# Reading a nanobody interface on a Nocardioides DUF6907 protein

The target is a DUF6907 domain-containing protein from Nocardioides, and the sequence here may cover just one domain of it.

Target sequence: MGSRHGQHDPAHAPTWLTAPCPPWCTRSHREQDHPEDRRHQDDGTVVPVVLGRVEPGRLGYLAQAGEVVVQRIRDLPPGAPTWLVIAESERARTPLVLSEESAARLRSALPEPT

The binder is a 121-residue nanobody, numbered sequentially rather than by an antibody scheme.

Starting nanobody: EVQLVESGGGLVQAGGFLRLSCELRGSTISGYALAWFRQAPGKEREFVAGMDSKTYYAEFVKGRFTISRDNAKSTVYLQMSSLKPEDTAIYFCARGRYFFPTAGRLIADYWGRGTQVTVSS

The predicted pose of the binder on its target:
């Protein structure tokens, strides 16, 4: 049963989970979880995009359909920041990992379409 | 230095069972998401099953396969049941830190070489 594996009654929260999950966390937290697995995260949001690609010997950008995924992660200690992991899912790349504050600055920097 | 080694593939009749194993050599599996992908000839590679703290399955799998892991052995498993000819493919395991289960996507830093599964009718 997948729900039994990934769903726990709050009364059975693991001893290492000293603060409630953020409302966006979808991880199952179990007593036996390895310390390196103990973190909050969501399943991610898929954003359809058109990527501009530059090719050698060609002027301008080629439009390419793609996807960007955005995922929230937060480590356990109280006061730990929430990170936004932003990745293009079609290519093997290191994702961009921003604090929530930096993500808000990036959002504010985007010009309105004209 | 990090190497993912799949095993357990083979030829099986429709309705049969197989258990695939993937041993991660040179690495622990804690802190990573683990997933199985498959690729049939002439088709794109597709997500089959993955796990971090929860398990996730592609819709075509629905109740037939189970992913699990053994952290002490650094091994991930795919228990396959009720196999169909359309399950014929090379099955790959993958490891990565960034897993997007709703999209069925893993940013994998290592892939196995794959193990062939052939389901005869």
């Amino acid at each position: 049963m997948g729900s039994r594996h990934g769903q726990h009654d709050p009364a059975h929260a693991p001893t290492w989970l000293t603060a409630p999950c953020p409302p966006w966390c979808t991880r199952s937290h179990r007593e036996q979880d390895h310390p390196e697995d103990r973190r909050h995260q969501d399943d991610g949001t898929v954003v359809p995009v058109v990527l501009g690609r530059v090719e050698p010997g060609r002027l301008g950008y080629l439009a390419q359909a793609g996807e960007v995924v955005v995922q929230r992660i937060r480590d356990l200690p109280p006061g730990a920041p929430t990170w936004l992991v932003i990745a293009e899912s079609e290519r093997a790349r290191t994702p961009l990992v921003l604090s929530e504050e930096s993500a808000a600055r990036l959002r504010s920097a985007l010009p309105e379409p004209t | 230095e990090v190497q993912l080694v799949e095993s357990g593939g083979g030829l099986v009749q429709a309705g049969g069972f197989l258990r695939l194993s993937c041993e991660l050599r040179g690495s622990t599996i804690s802190g990573y998401a683990l997933a199985w992908f498959r690729q049939a000839p002439g088709k794109e590679r597709e997500f089959v099953a993955g796990m971090d703290s929860k398990t996730y399955y592609a819709e075509f799998v629905k109740g037939r396969f189970t992913i699990s892991r053994d952290n002490a052995k650094s091994t991930v498993y795919l228990q396959m049941s009720s196999l169909k000819p359309e399950d014929t493919a090379i099955y790959f395991c993958a490891r990565g830190r960034y897993f997007f289960p709703t999209a069925g996507r893993l940013i994998a830093d290592y892939w196995g070489r794959g193990t062939q599964v052939t389901v005869s009718s």

The site combines a polar stretch of the target, mostly loop, from T26 to G44 with strand residues such as V69, Q71 and V85 and the loop around P95. All structures and binding outcomes here come from a model, and none is measured.

Each variant is built on the running best and compared with it. The starting nanobody holds that role first. The model cannot place it reliably, so its residues have no dependable contacts to describe.

## D52T

A small, neutral threonine replaces the binder's CDR2 aspartate. The variant is predicted to bind more weakly. Its placement is also uncertain, leaving no contacts to explain the drop.

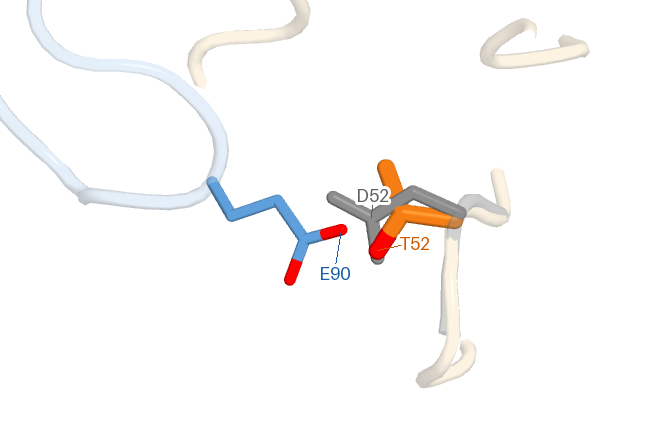
D52T near target E90, with the old binder overlaid on the new pose, the old side chain gray, the new one orange and target residues blue. Only one of the repeated predictions is pictured each time, with dashes for its possible hydrogen bonds; the description keeps to bonds found in a majority of the models.

## S53H

Next door in CDR2, serine becomes a bulkier histidine. Computed binding goes down, and again no trustworthy pose offers a reason.

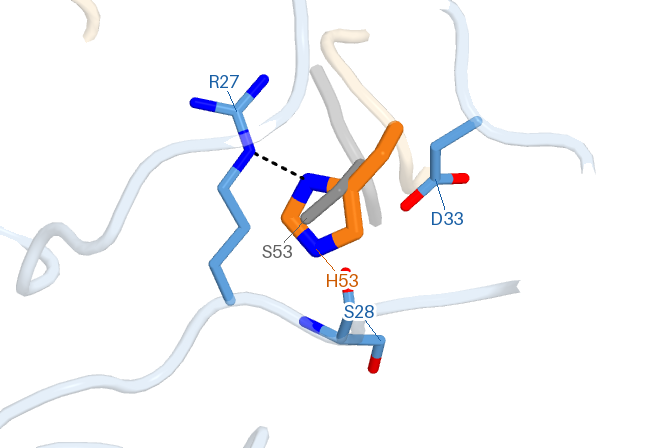
S53H with target R27, S28 and D33.

## S30T, D52H and R97H

This variant adds a methyl group in CDR1 and swaps charged residues in CDR2 and CDR3 for histidines. It is a poorer predicted binder. It has no settled position, and the three effects cannot be separated.

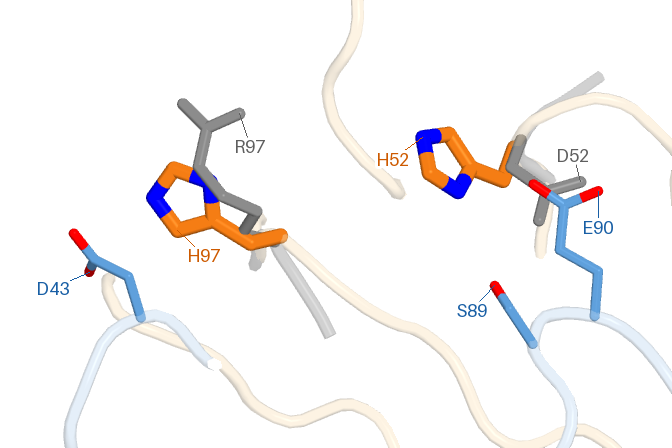
D52H and R97H with target D43, S89 and E90, the old binder overlaid on the new pose.

## D52V, Y56H and P101N

CDR2 loses a charge and trades tyrosine for histidine, while CDR3 gives up a rigid proline. Together these mutations are predicted to impair binding. The docking remains too uncertain to say why.

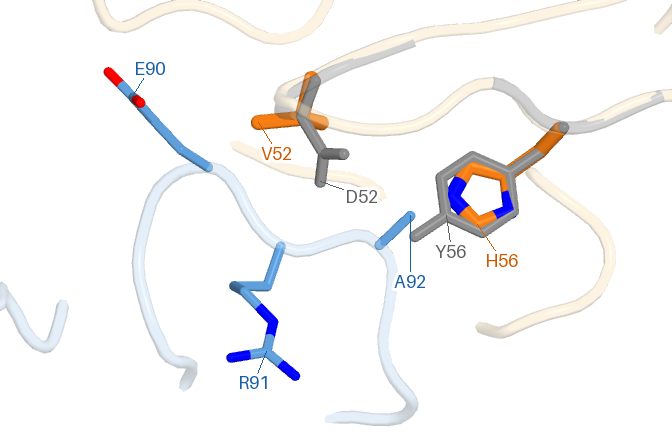
D52V and Y56H with target E90, R91 and A92, the old binder overlaid on the new pose.

## R105L

A long, positive arginine in the binder's CDR3 becomes a hydrophobic leucine. Computed binding stays about the same. The model does now place the nanobody, with L105 resting against target S89, but the starting design remains the running best.

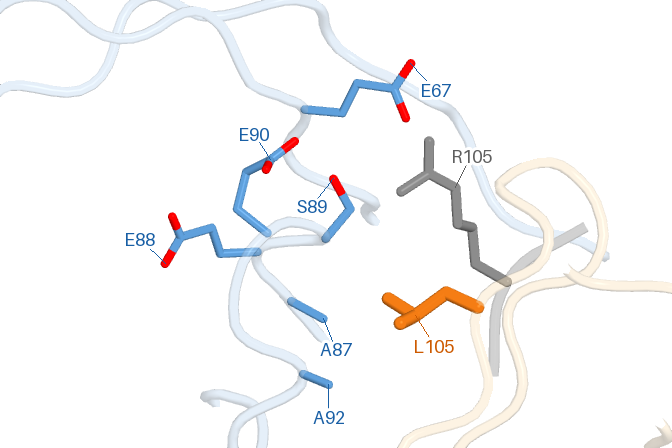
R105L with target A87, E88, S89 and E90.

## F100E

An aromatic ring in CDR3 gives way to a negative glutamate. The variant is less likely to bind, by the model. Losing a hydrophobic group may be the cost, though there is no reliable pose to check.

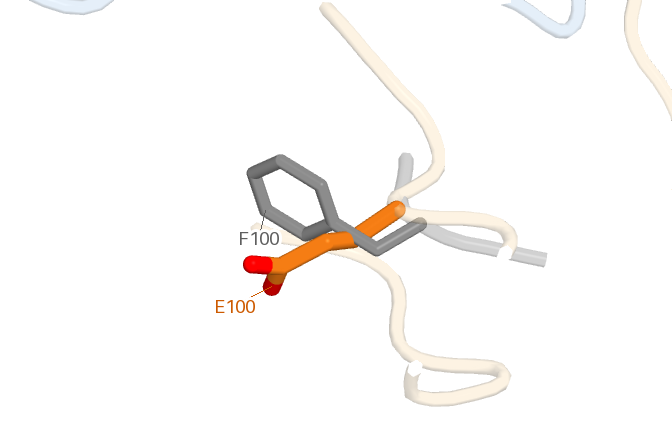
F100E, with the old binder overlaid on the new pose and no target residue close enough to draw.

## D52S, S53N and F100I

Two neutral, polar substitutions in CDR2 accompany a branched isoleucine in CDR3. Computed binding falls. The interface stays undefined, and no one mutation can be blamed.

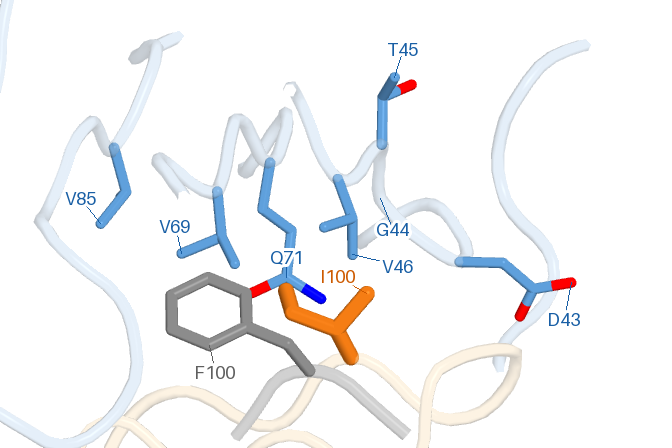
F100I with target G44, V69, Q71 and V85.

## G31T and K54L

The binder's flexible CDR1 glycine becomes threonine, and its CDR2 lysine becomes leucine. The pair is predicted to weaken binding, with no credible contacts to show the cause.

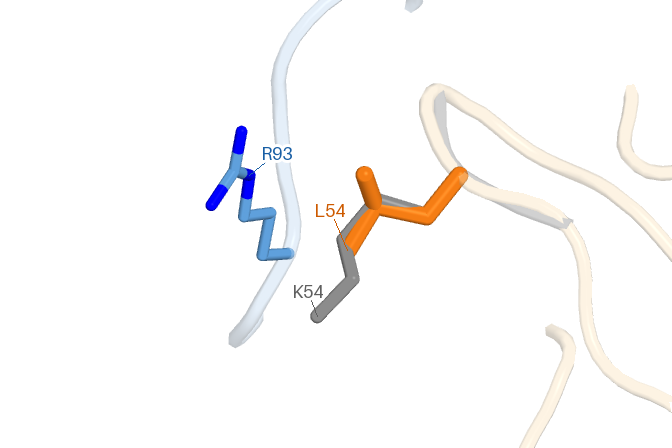
K54L near target R93, the old binder overlaid on the new pose.

## T102S

This CDR3 mutation keeps a hydroxyl and removes a methyl group. The result is a poorer predicted binder. It too lacks a dependable pose, so the starting design carries on.

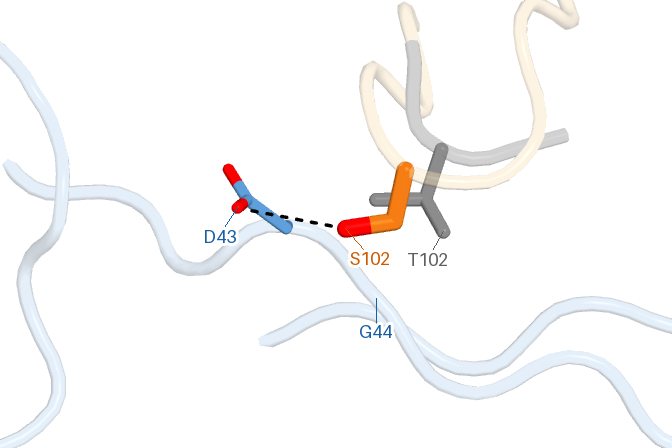
T102S with target D43 and G44.

## S30F, S53D and R105L

Still on the starting design, this variant puts an aromatic ring in CDR1, a negative charge in CDR2 and leucine in CDR3. It is predicted to bind far more tightly and becomes the running best, carrying all three mutations forward.

The nanobody now has a defined pose. Its F30 lies against target H34. Its D53 nestles against target R27 and S28, forming a salt bridge with R27 and a hydrogen bond to the S28 backbone, while its own backbone hydrogen-bonds to target R30. Binder L105 only grazes target A87 and S89.

An acid suits this arginine-bearing loop, and a phenyl ring is a natural partner for histidine. Since R105L alone changed little, the gain probably needs S30F, S53D or both, but neither is tested alone.

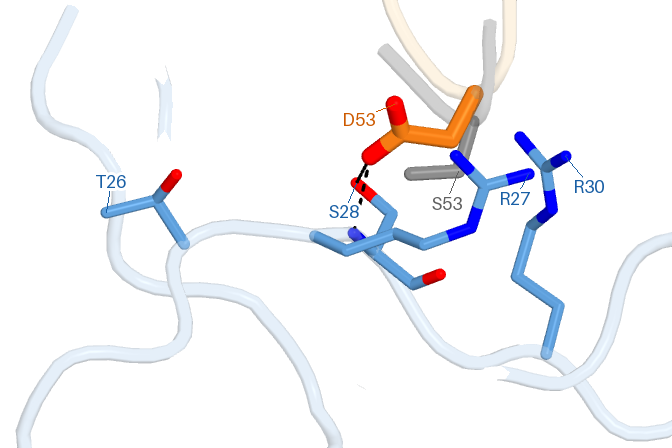
S53D with target T26, R27, S28 and R30.

## Y98I

In the running best, the binder's CDR3 tyrosine sits against target V85, P95 and V97. Replacing it with isoleucine sends computed binding sharply down. The model can no longer place the nanobody reliably. Isoleucine is hydrophobic too, so this patch probably needs the reach and broad face of a ring.

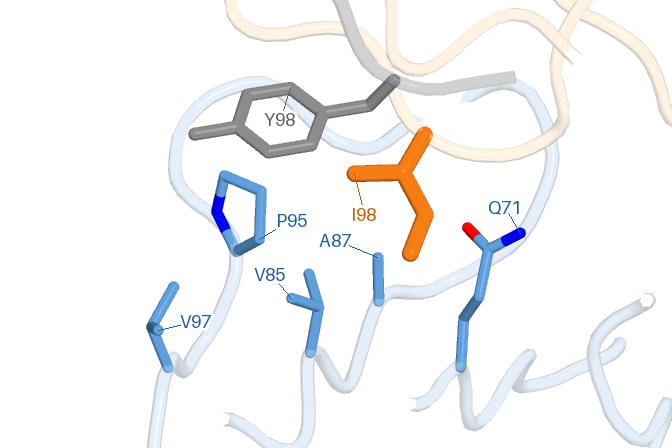
Y98I with target V85, P95 and V97.

## K54Q

Binder K54, in CDR2, hydrogen-bonds to the backbone of target T26. With glutamine there, the variant is much less likely to bind, by the model, and its pose becomes uncertain. Glutamine can donate hydrogen bonds but is shorter and neutral, suggesting that lysine's length or charge matters.

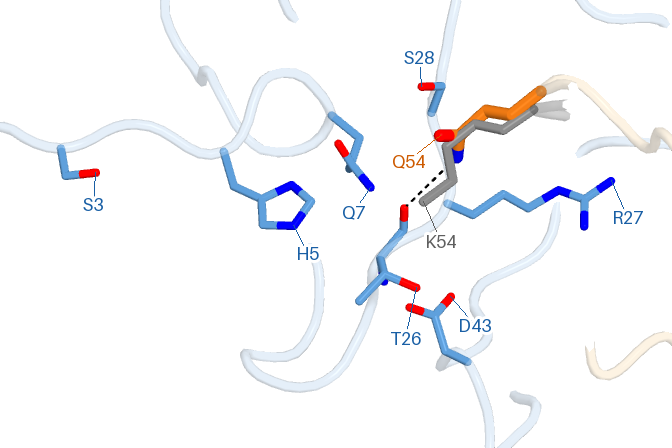
K54Q with target T26, R27, S28 and D43.

## F30N and K54H

Asparagine replaces the binder ring that lies on target H34, and histidine replaces the lysine that reaches the T26 backbone. Predicted binding is far weaker, and no clear pose survives. Two contacts are disturbed at once, so this variant cannot tell us what F30 is worth.

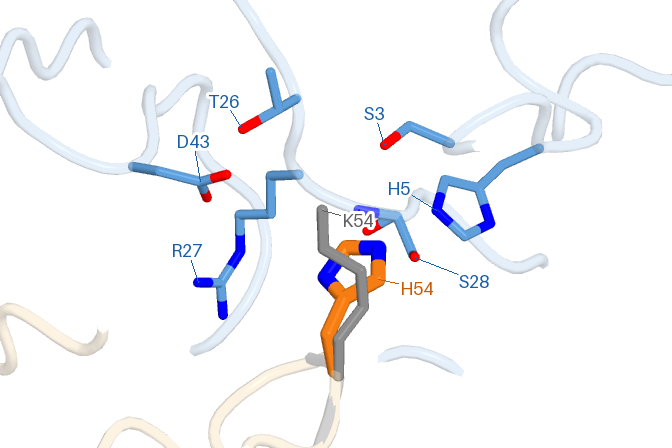
K54H with target T26, R27, S28 and D43, the variant overlaid on the earlier design's pose.

## D52E, Y98D and T102Q

Binder D52 forms a salt bridge with target R27, and Y98 covers the V85, P95 and V97 patch. Binder T102 leans on target D43 and hydrogen-bonds to the backbone of D43 and G44. Changing them to glutamate, aspartate and glutamine is predicted to impair binding severely.

The pose is no longer reliable. A charge on the hydrophobic patch is a plausible cause, consistent with Y98I, though the longer side chains at 52 and 102 may also disrupt polar contacts.

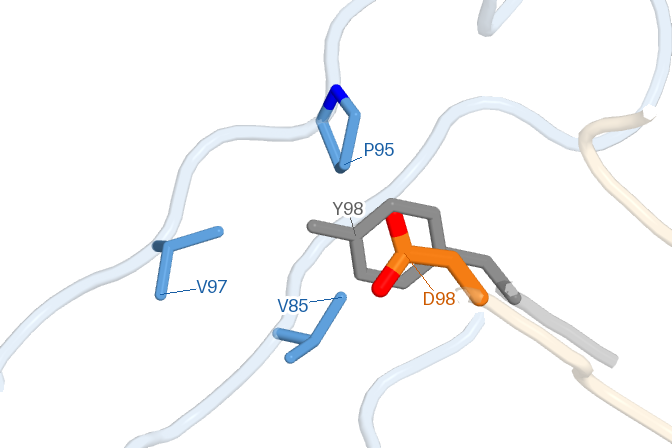
Y98D with target V85, P95 and V97.

## F100I

The binder's F100 packs against target V69, Q71, V85 and A87, and here it alone changes, to isoleucine. The variant is predicted to bind more tightly and takes over as the running best.

I100 keeps only V69 and Q71, but contacts shift elsewhere. Binder D52 gains a salt bridge with target R39, Y98 reaches target I73, and T102 forms a backbone-to-backbone hydrogen bond with target D43. Binder Y56 loses its hydrogen bond to D43.

A smaller hydrophobic side chain may let the loops settle better. F100I also appeared with D52S and S53N in a poorer predicted binder, a reminder that a mutation is hard to judge from a group.

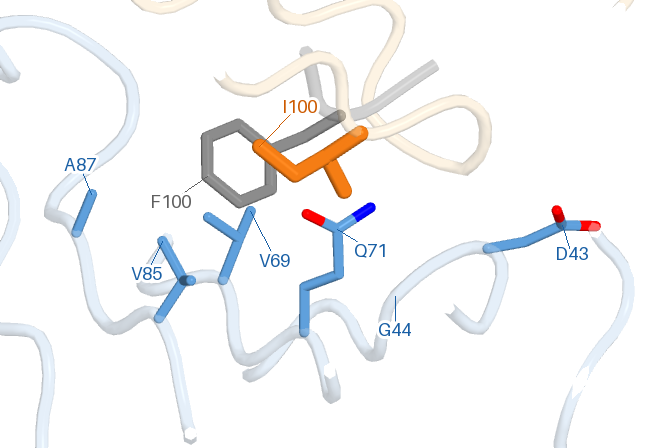
F100I with target V69, Q71, V85 and A87.

## D53I and P101T

Binder D53 sits against target R27 and S28 and hydrogen-bonds to S28 and R30, while P101 rests on target D43. They become isoleucine and threonine. Computed binding drops steeply, and the placement turns doubtful. Isoleucine cannot replace the aspartate's side-chain hydrogen bond to the S28 backbone, a likely cost, although losing the proline could contribute.

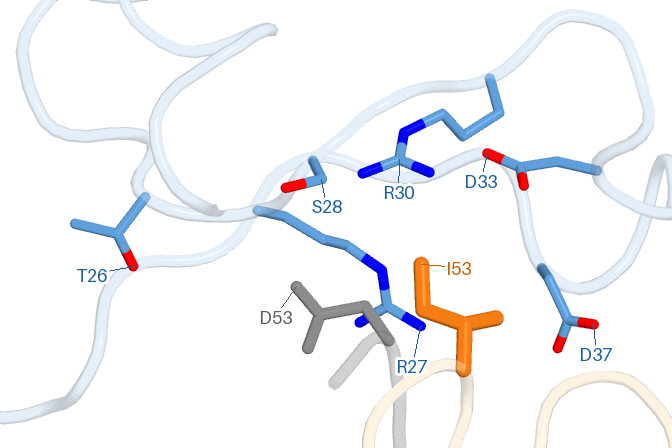
D53I with target T26, R27, S28 and R30.

## K54H

Histidine again replaces the binder lysine that bonds to the target's T26 backbone, this time alone. The variant is a far poorer predicted binder, without a dependable pose. Like glutamine, histidine is shorter than lysine and largely neutral, which supports the inference that this position needs a long, positive side chain.

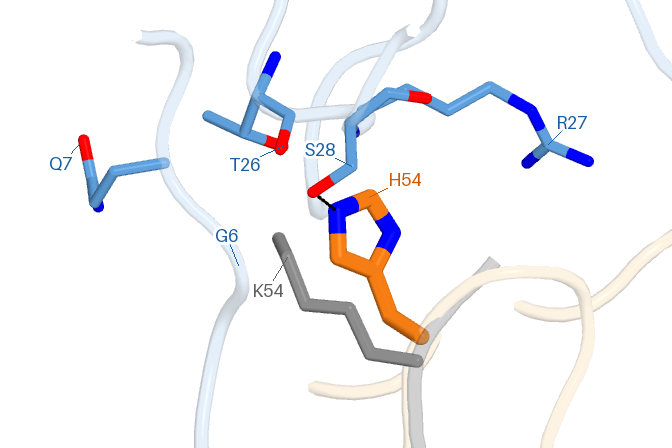
K54H with target T26, R27 and S28.

## Y32L and P101Y

Binder Y32, in CDR1, just brushes target D37, and P101 rests on target D43. They become leucine and tyrosine. The pair is predicted to improve binding, and both mutations join the running best.

L32 still makes only glancing contact with D37. Y101 packs against D43 and adds a backbone-to-backbone hydrogen bond with it. Binder K54 gains a salt bridge to D43, while D52 comes close to the like-charged target D37.

Unlike proline, tyrosine has a backbone NH to donate, which may help. Asparagine and threonine have one too, yet appeared here in multi-mutation variants with weaker predicted binding. Neither that explanation nor the share due to Y32L is settled.

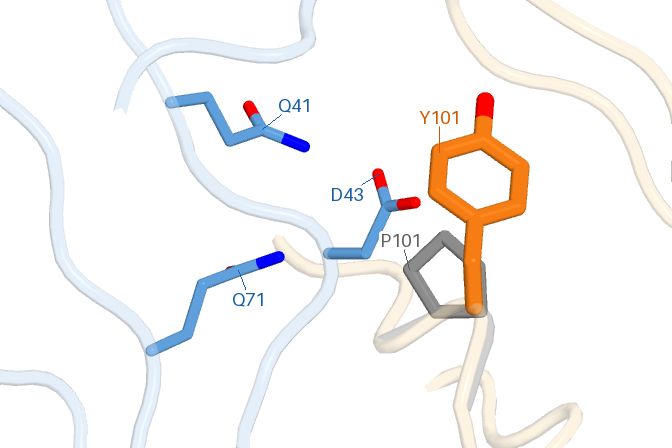
P101Y with target Q41, D43 and Q71.

## The overall best design

The best design carries S30F, Y32L, S53D, F100I, P101Y and R105L. It is predicted to bind far more tightly than the start, with a confidently modelled interface.

Final nanobody: EVQLVESGGGLVQAGGFLRLSCELRGSTIFGLALAWFRQAPGKEREFVAGMDDKTYYAEFVKGRFTISRDNAKSTVYLQMSSLKPEDTAIYFCARGRYFIYTAGLLIADYWGRGTQVTVSS

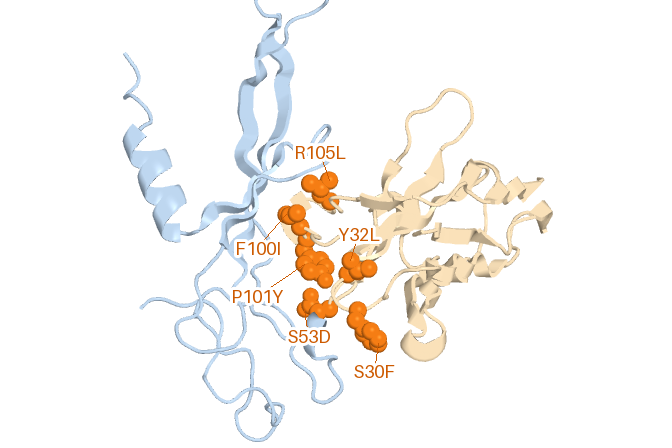
The whole final complex, with the target pale blue, the binder pale orange and side chains that differ from the start as orange spheres.

## What this target wants

Against the target's polar stretch, the predictions favor a precise charge pattern in CDR2. Binder D52 pairs with target R27 and R39 and hydrogen-bonds to Q41, while D53 grips R27 and S28. K54 reaches both the T26 backbone and D43. In CDR1, aromatic F30 covers target H34 and E36, though its separate contribution is unknown.

In CDR3, the predictions favor a ring at 98 over target I73, V85 and P95, and a compact hydrophobic side chain at 100 against G44, V69 and Q71. Binder Y101 and T102 pair backbone to backbone with target D43, and T102 adds hydrogen bonds to the D43 and G44 backbone. L105 rests on target V69 and S89, and I107 on R93 and P95.

The clearest things to avoid, by the model, are glutamine or histidine at binder position 54 and isoleucine in place of Y98. With less certainty, the predictions also disfavor removing the acids at 52 and 53, putting a negative charge at 98 or 100, and replacing T102.